# Substitutions in an antibody Fv directed at a RelE/StbE toxin

A protein surface that mixes charged groups with exposed hydrocarbon poses a double problem: a binder must cover the nonpolar patches while compensating the charges it takes out of water. Here that surface belongs to a bacterial RelE/StbE family addiction module toxin. All structures and binding changes described are computational predictions rather than observations.

Target: MLIIESKRFTDELNSICDFIAKDSINRAIAFQQELKSKLDNIAFMPYLNRKSIKFNDENIRDFIFKGYVIPYLIDDDKIVILGIYKRNLWNK

Starting Fv: VH: EVQLVQSGAEVKKPGSSVKVSCKASGGTFSNFVISWVRQAPGQGLEWMGGIIPSSGLTNYAQKFQGRVTITADESTSTAYMELSSLRSEDTAVYYCARKQVREYEGTELVISWGQGTLVTVSS VL: NFMLTQPHSVSESPGKTVTISCTRSSGSIGRRSVKWYQQRPGSAPTTVIYRNDERLSGVPDRFSGSIDSSSNSASLTISGLKTEDEADYYCQSKDDNGTYKVFGGGTKLTVL

Numbering is sequential along each chain. Binder residues are marked VH or VL, and all other numbered residues belong to the target. Each mutant is compared with the parent sequence, the best design so far, and only improvements are carried forward.

## Tryptophan in place of VH Arg102

The binder bearing this substitution is predicted to underperform the parent sequence. The arginine, in CDR-H3, lies against target Ile3 and Lys36 and forms salt bridges with Glu5 and Asp40. Tryptophan cannot be placed reliably, so in this background it may not repay the lost charge pairing.

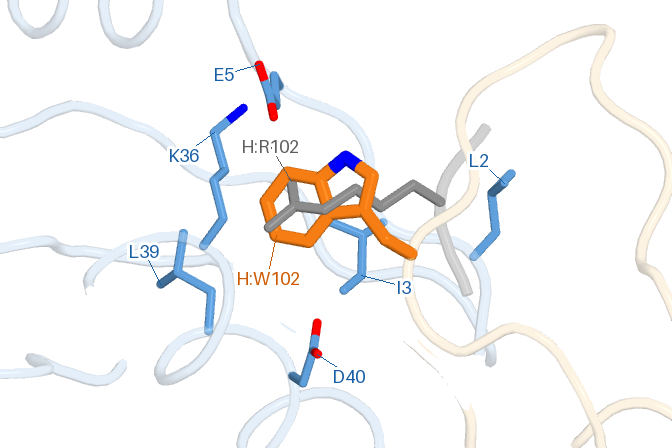
Tryptophan (orange) replaces VH Arg102 (gray) near target Ile3, Glu5 and Asp40 (blue). Here and below, any dashes link polar atoms that lie close in one sampled model; the discussion ignores those that don't recur across predictions.

## Methionine in place of VH Leu57, arginines in place of VL Gly30 and Ser33

Predicted engagement of the target persists unchanged. Methionine adds Met45 to leucine's contacts with Asn41 and Phe44. VL Arg33 trades a hydrogen bond to Asp77 for a salt bridge with Asp76, while VL Arg30 stays peripheral. The added contacts bring no net gain.

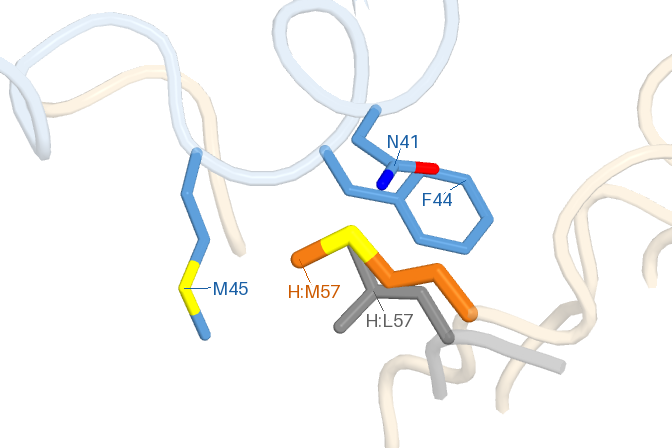
Methionine replaces VH Leu57 near target Asn41, Phe44 and Met45.

## Threonine, arginine and isoleucine in place of VH Val33, Ser54 and Leu57

In the model, this mutant performs worse than the parent sequence. The original valine and leucine both rest on Phe44, and the serine grazes Ser37 and Asp40. Packing around the aromatic ring may suffer, although the new geometry is uncertain.

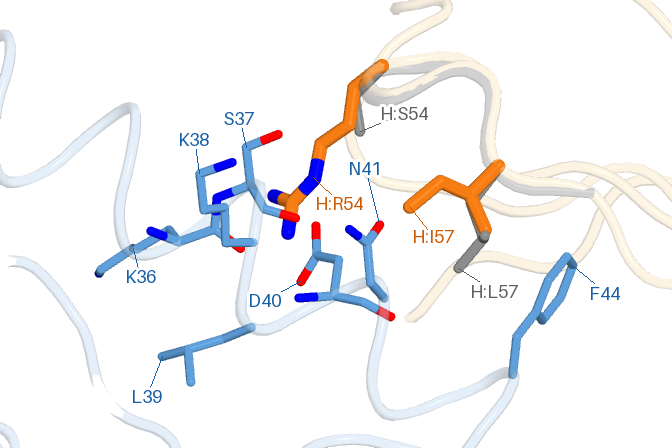
VH Ile57 and Arg54 are overlaid on the parent's pose near target Asp40, Asn41 and Phe44.

## Valine in place of VH Ile51, glutamines in place of VH Asn59 and VL Arg31

Predicted binding deteriorates. In the parent sequence, VH Asn59 contacts Phe44, VH Ile51 scarcely reaches it, and VL Arg31 hydrogen-bonds to Tyr47. No dependable structure shows which substitution is responsible.

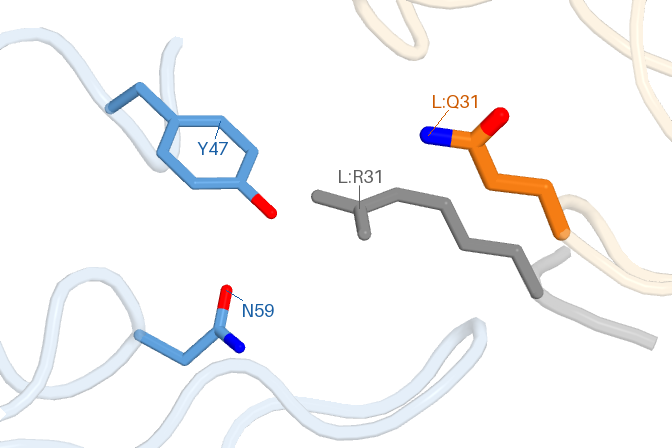
Glutamine replaces VL Arg31 near target Tyr47 and Asn59.

## Proline, lysine and threonine in place of VH Gly50, VH Arg102 and VL Ser33

This binder is predicted to underperform the parent sequence by a wide margin. Lysine keeps the charge that pairs with Glu5 and Asp40 but lacks arginine's forked hydrogen-bonding group. Proline may strain the backbone near Phe44, and threonine may crowd Asp77. With the pose unresolved, these remain conjectures.

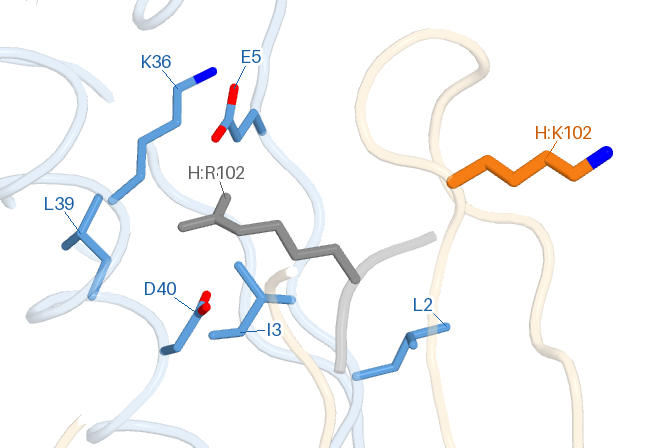
VH Lys102 is overlaid on the parent's pose near target Glu5 and Asp40.

## Leucine, serine and glutamine in place of VH Ile51, VH Arg102 and VL Asn52

Modelled engagement wanes sharply, and no clear arrangement emerges. The isoleucine and asparagine hardly meet the target, so suspicion falls on serine, which is too short to span Glu5 and Asp40 as arginine does.

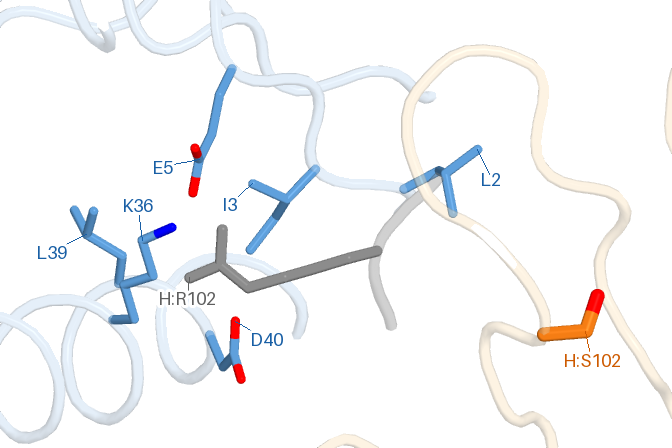
VH Ser102 is overlaid on the parent's pose near target Glu5 and Asp40.

## Alanine in place of VH Leu57

This mutant is predicted to perform far better and becomes the parent sequence. Alanine, in CDR-H2, keeps the contact with Asn41 but gives up Phe44. Elsewhere, VH Ile52 leaves Asn41 and VL Tyr50 gains a hydrogen bond to Asp77. A smaller side chain may let the Fv settle more comfortably, though the contacts hardly explain so large a gain.

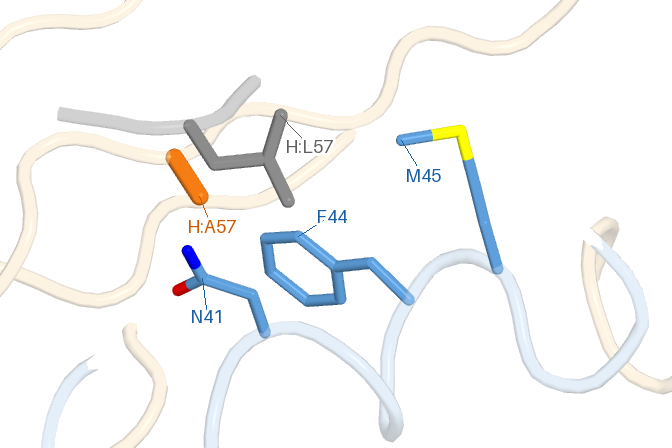
Alanine replaces VH Leu57 near target Asn41 and Phe44.

## Lysine, isoleucine and lysine in place of VL Arg31, Tyr50 and Asn52

Predicted binding holds steady. VL Lys31 loses the hydrogen bond to Tyr47, VL Ile50 abandons Leu2 and Asp77, and VL Lys52 remains at the fringe of Asp76. The lost contacts seem dispensable, unless the added positive charge offsets them.

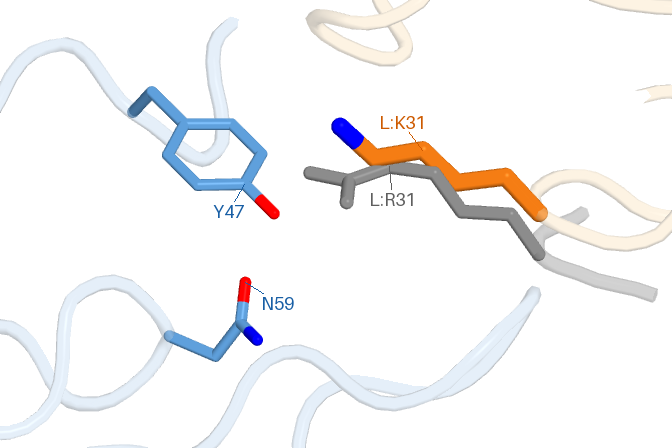
Lysine replaces VL Arg31 near target Tyr47 and Asn59.

## Threonine, leucine and tryptophan in place of VH Ser55, Val101 and Arg102

The binder bearing these substitutions underperforms the parent sequence in the model. Threonine adds contact with Ser37, and leucine with Ile3. Tryptophan reaches Leu39 and Ile81 and hydrogen-bonds to Asp40, but arginine's salt bridges disappear. Here the extra packing apparently fails to compensate.

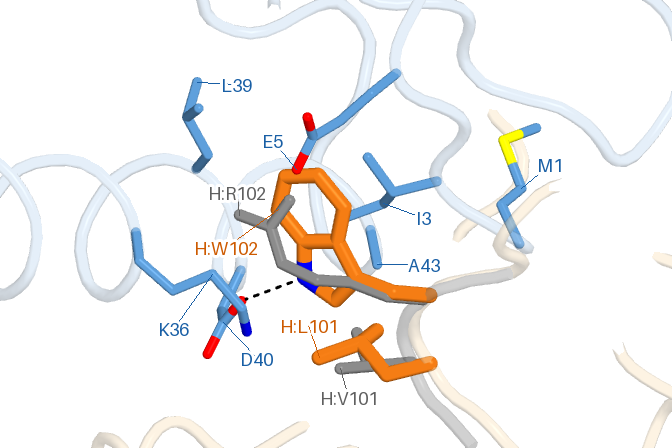
Leucine and tryptophan replace VH Val101 and Arg102 near target Ile3, Leu39 and Asp40.

## Glycine in place of VL Arg32

Computed engagement falls steeply. This CDR-L1 arginine lies against Met1 and hydrogen-bonds to Tyr47 and the backbone of Asp76. The mutant's structure is uncertain, but a single substitution isolates the position: glycine removes the side chain and may also loosen the loop.

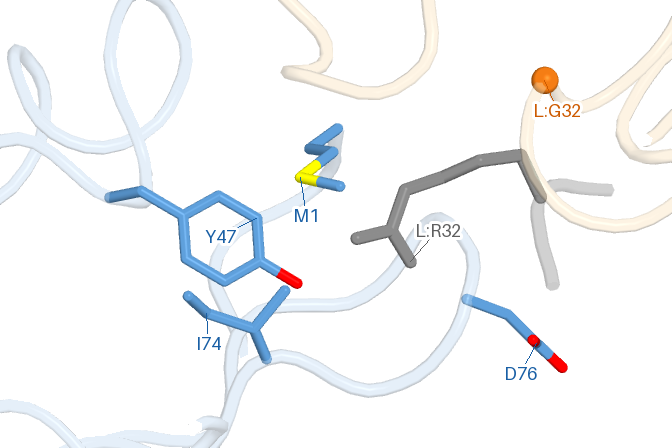
Glycine replaces VL Arg32 near target Met1, Tyr47 and Asp76.

## Aspartate, tyrosine and aspartate in place of VH Arg102, VH Glu103 and VL Ser33

This mutant is predicted to fare far worse than the parent sequence. Its placement is unreliable, but repulsion is plausible: one aspartate replaces the partner of Glu5 and Asp40, the other a serine bonded to Asp76. The fate of the backbone bond between VH Glu103 and target Ile3 is unknown.

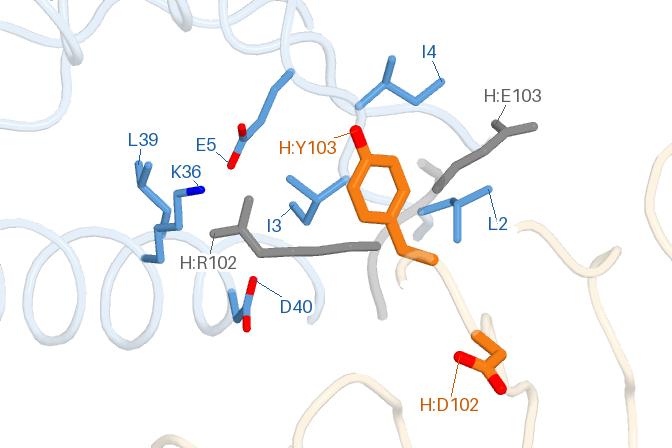
VH Asp102 and Tyr103 are overlaid on the parent's pose near target Ile3, Glu5 and Asp40.

## Valine, lysine and aspartate in place of VH Gly50, VH Arg102 and VL Arg32

Predicted binding deteriorates greatly, leaving the new contacts undefined. Two well-connected arginines go at once, and valine adds bulk near Phe44. Charge reversal beside Asp76 is a likely contributor, consistent with the cost of glycine at the same VL position.

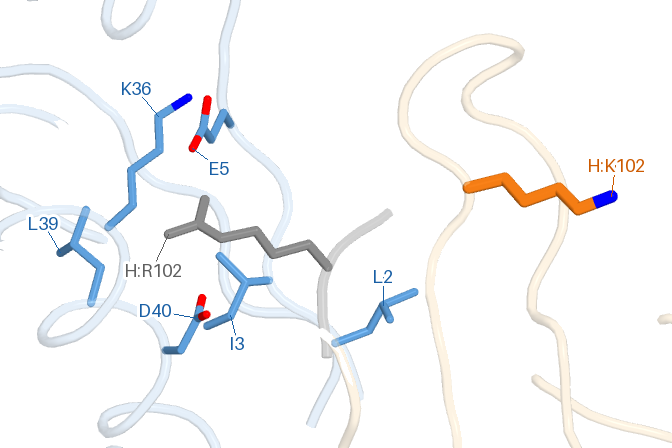
VH Lys102 is overlaid on the parent's pose near target Glu5, Lys36 and Asp40.

## Tryptophans in place of VH Ile52 and Lys99, methionine in place of VH Arg102

This binder is expected to fall far short of the parent sequence. Methionine cannot form arginine's salt bridges, and the bulky rings may not fit where isoleucine meets Asp40 and Phe44 or where lysine skirts Met1. No trustworthy structure separates these effects.

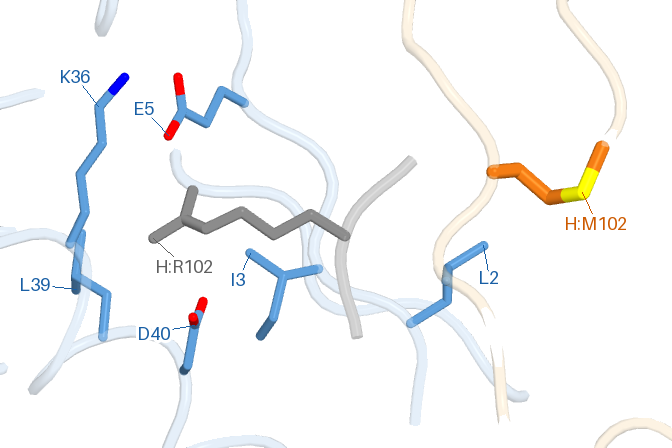
VH Met102 is overlaid on the parent's pose near target Glu5 and Asp40.

## Asparagine, tyrosine and aspartate in place of VH Thr58, VH Arg102 and VL Asn52

Modelled engagement wanes. Tyrosine retains contact with Ile3 and Lys36 but offers only a hydrogen bond to Asp40 instead of salt bridges. VL Asp52 brings a like charge near Asp76. Either could be costly, whereas VH Asn58 stays marginal to Phe44.

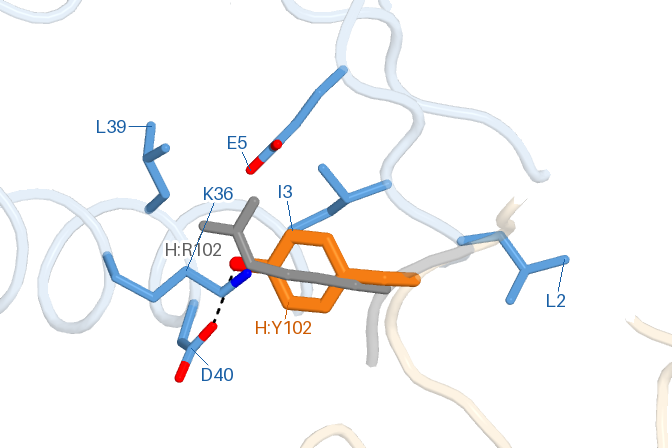
Tyrosine replaces VH Arg102 near target Ile3, Lys36 and Asp40.

## Threonines in place of VH Ser54 and Ser55, tryptophan in place of VH Arg102

In the model, this mutant performs far worse than the parent sequence. It removes the charge facing Glu5 and Asp40 and adds branched side chains near Asp40 and Asn41. The resulting pose is too uncertain to explain the size of the loss.

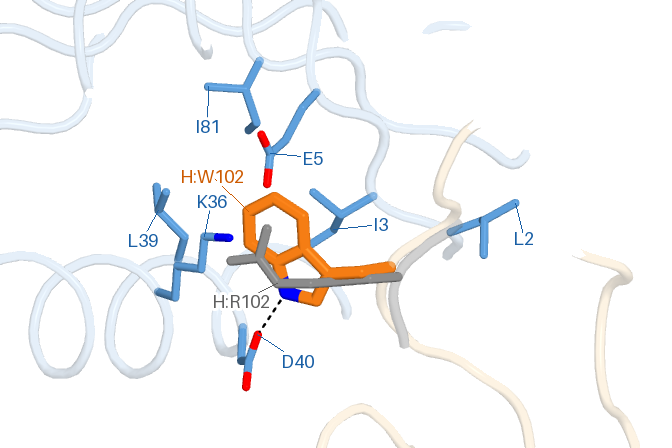
Tryptophan replaces VH Arg102 near target Glu5, Asp40 and Ile81.

## Proline, leucine and glutamate in place of VH Gln100, VH Val101 and VL Thr99

Predicted binding improves, and all three substitutions enter the parent sequence. Leucine keeps valine's backbone hydrogen bond to Ile3 and adds packing against that residue. Glutamate rests on Met45, which threonine only brushes. Proline, like glutamine, scarcely meets Leu2 but may stiffen CDR-H3. None can be credited alone.

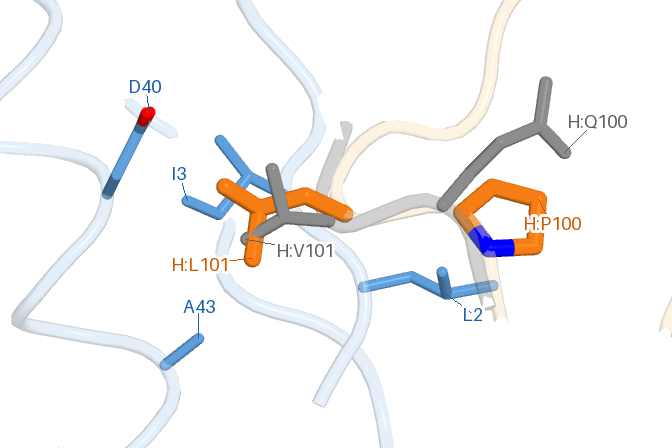
Proline and leucine replace VH Gln100 and Val101 near target Leu2, Ile3 and Asp40.

## Arginine, tryptophan and leucine in place of VH Ser54, VH Arg102 and VL Lys94

This binder is predicted to outperform the parent sequence and succeeds it. Tryptophan gives up arginine's salt bridges but covers Ile3, Glu5, Lys36, Leu39 and Ile81 and hydrogen-bonds to Asp40. VH Arg54 turns serine's hydrogen bond with Asp40 into a salt bridge. VL Leu94 loses the bridge to Asp77, while VL Arg51 gains one.

The earlier tryptophan mutants lack VH Arg54, which suggests that the ring pays off once another residue pairs with Asp40. Other differences in background prevent a firm conclusion.

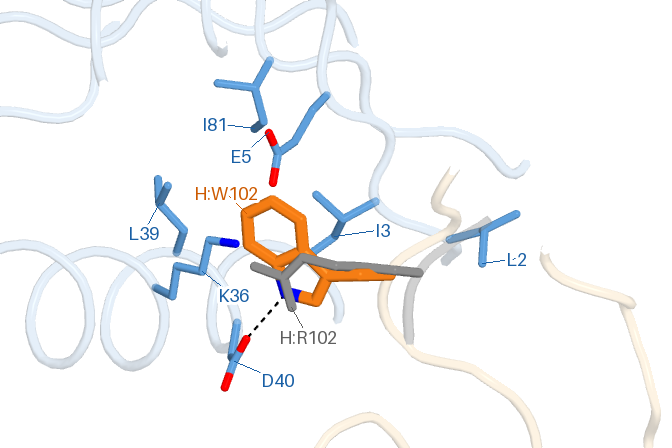
Tryptophan replaces VH Arg102 near target Ile3, Leu39, Asp40 and Ile81.

## Arginine, phenylalanine and glutamine in place of VH Trp102, VH Glu103 and VL Glu99

Predicted engagement wanes. Arginine recovers its salt bridges but loses Leu39 and Ile81. Phenylalanine preserves the contacts with Leu2 and Ile3, and glutamine that with Met45, while VL Lys35 loses its bridge to Asp77. Tryptophan's packing may be worth more in this background, though it is not tested alone.

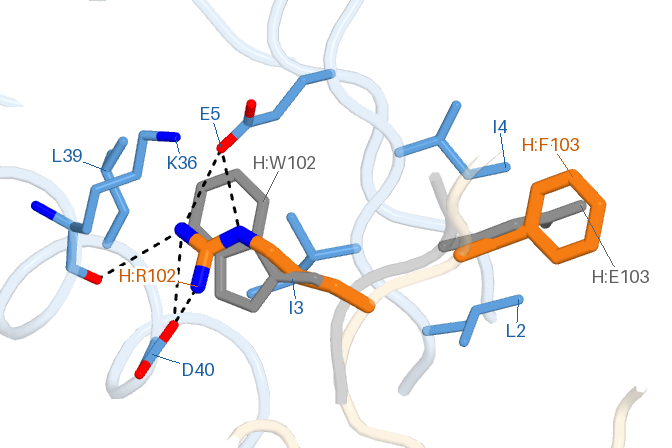
Arginine and phenylalanine replace VH Trp102 and Glu103 near target Leu2, Ile3, Glu5 and Asp40.

## The resulting design

The best design carries VH Arg54, Ala57, Pro100, Leu101 and Trp102, together with VL Leu94 and Glu99. Its interface is confidently modelled, and it is predicted to bind far better than the starting Fv.

Final Fv: VH: EVQLVQSGAEVKKPGSSVKVSCKASGGTFSNFVISWVRQAPGQGLEWMGGIIPRSGATNYAQKFQGRVTITADESTSTAYMELSSLRSEDTAVYYCARKPLWEYEGTELVISWGQGTLVTVSS VL: NFMLTQPHSVSESPGKTVTISCTRSSGSIGRRSVKWYQQRPGSAPTTVIYRNDERLSGVPDRFSGSIDSSSNSASLTISGLKTEDEADYYCQSLDDNGEYKVFGGGTKLTVL

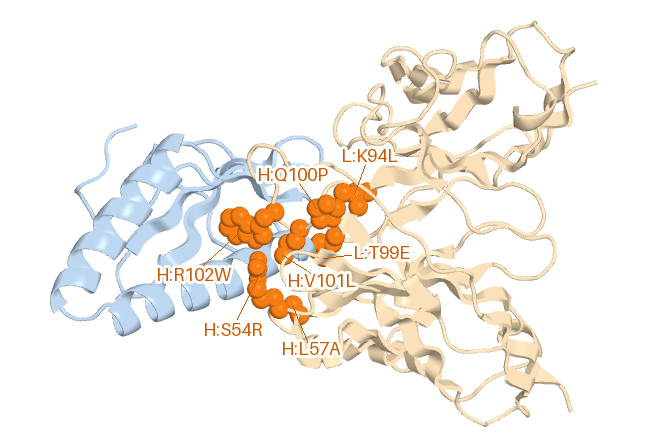
The final complex shows the target in pale blue, the binder in pale orange and the substituted side chains as orange spheres.

## What this target wants from a binder

The predictions favor a CDR-H3 that bonds to the Ile3 backbone through VH positions 101 and 103 and covers the neighboring hydrocarbon. VH position 102 suits arginine or, in a background where VH Arg54 pairs with Asp40, tryptophan. Around Phe44, they favor retaining VH Val33, Ile52 and Asn59 while keeping VH position 57 small.

Near Asp76 and Asp77, they favor positive charges and hydrogen-bond donors, most clearly VL Arg32, supported by VL Ser33, Lys35 and Arg51. They disfavor removing VL Arg32, placing carboxylates against the target's acidic residues, and leaving Asp40 without a positively charged partner.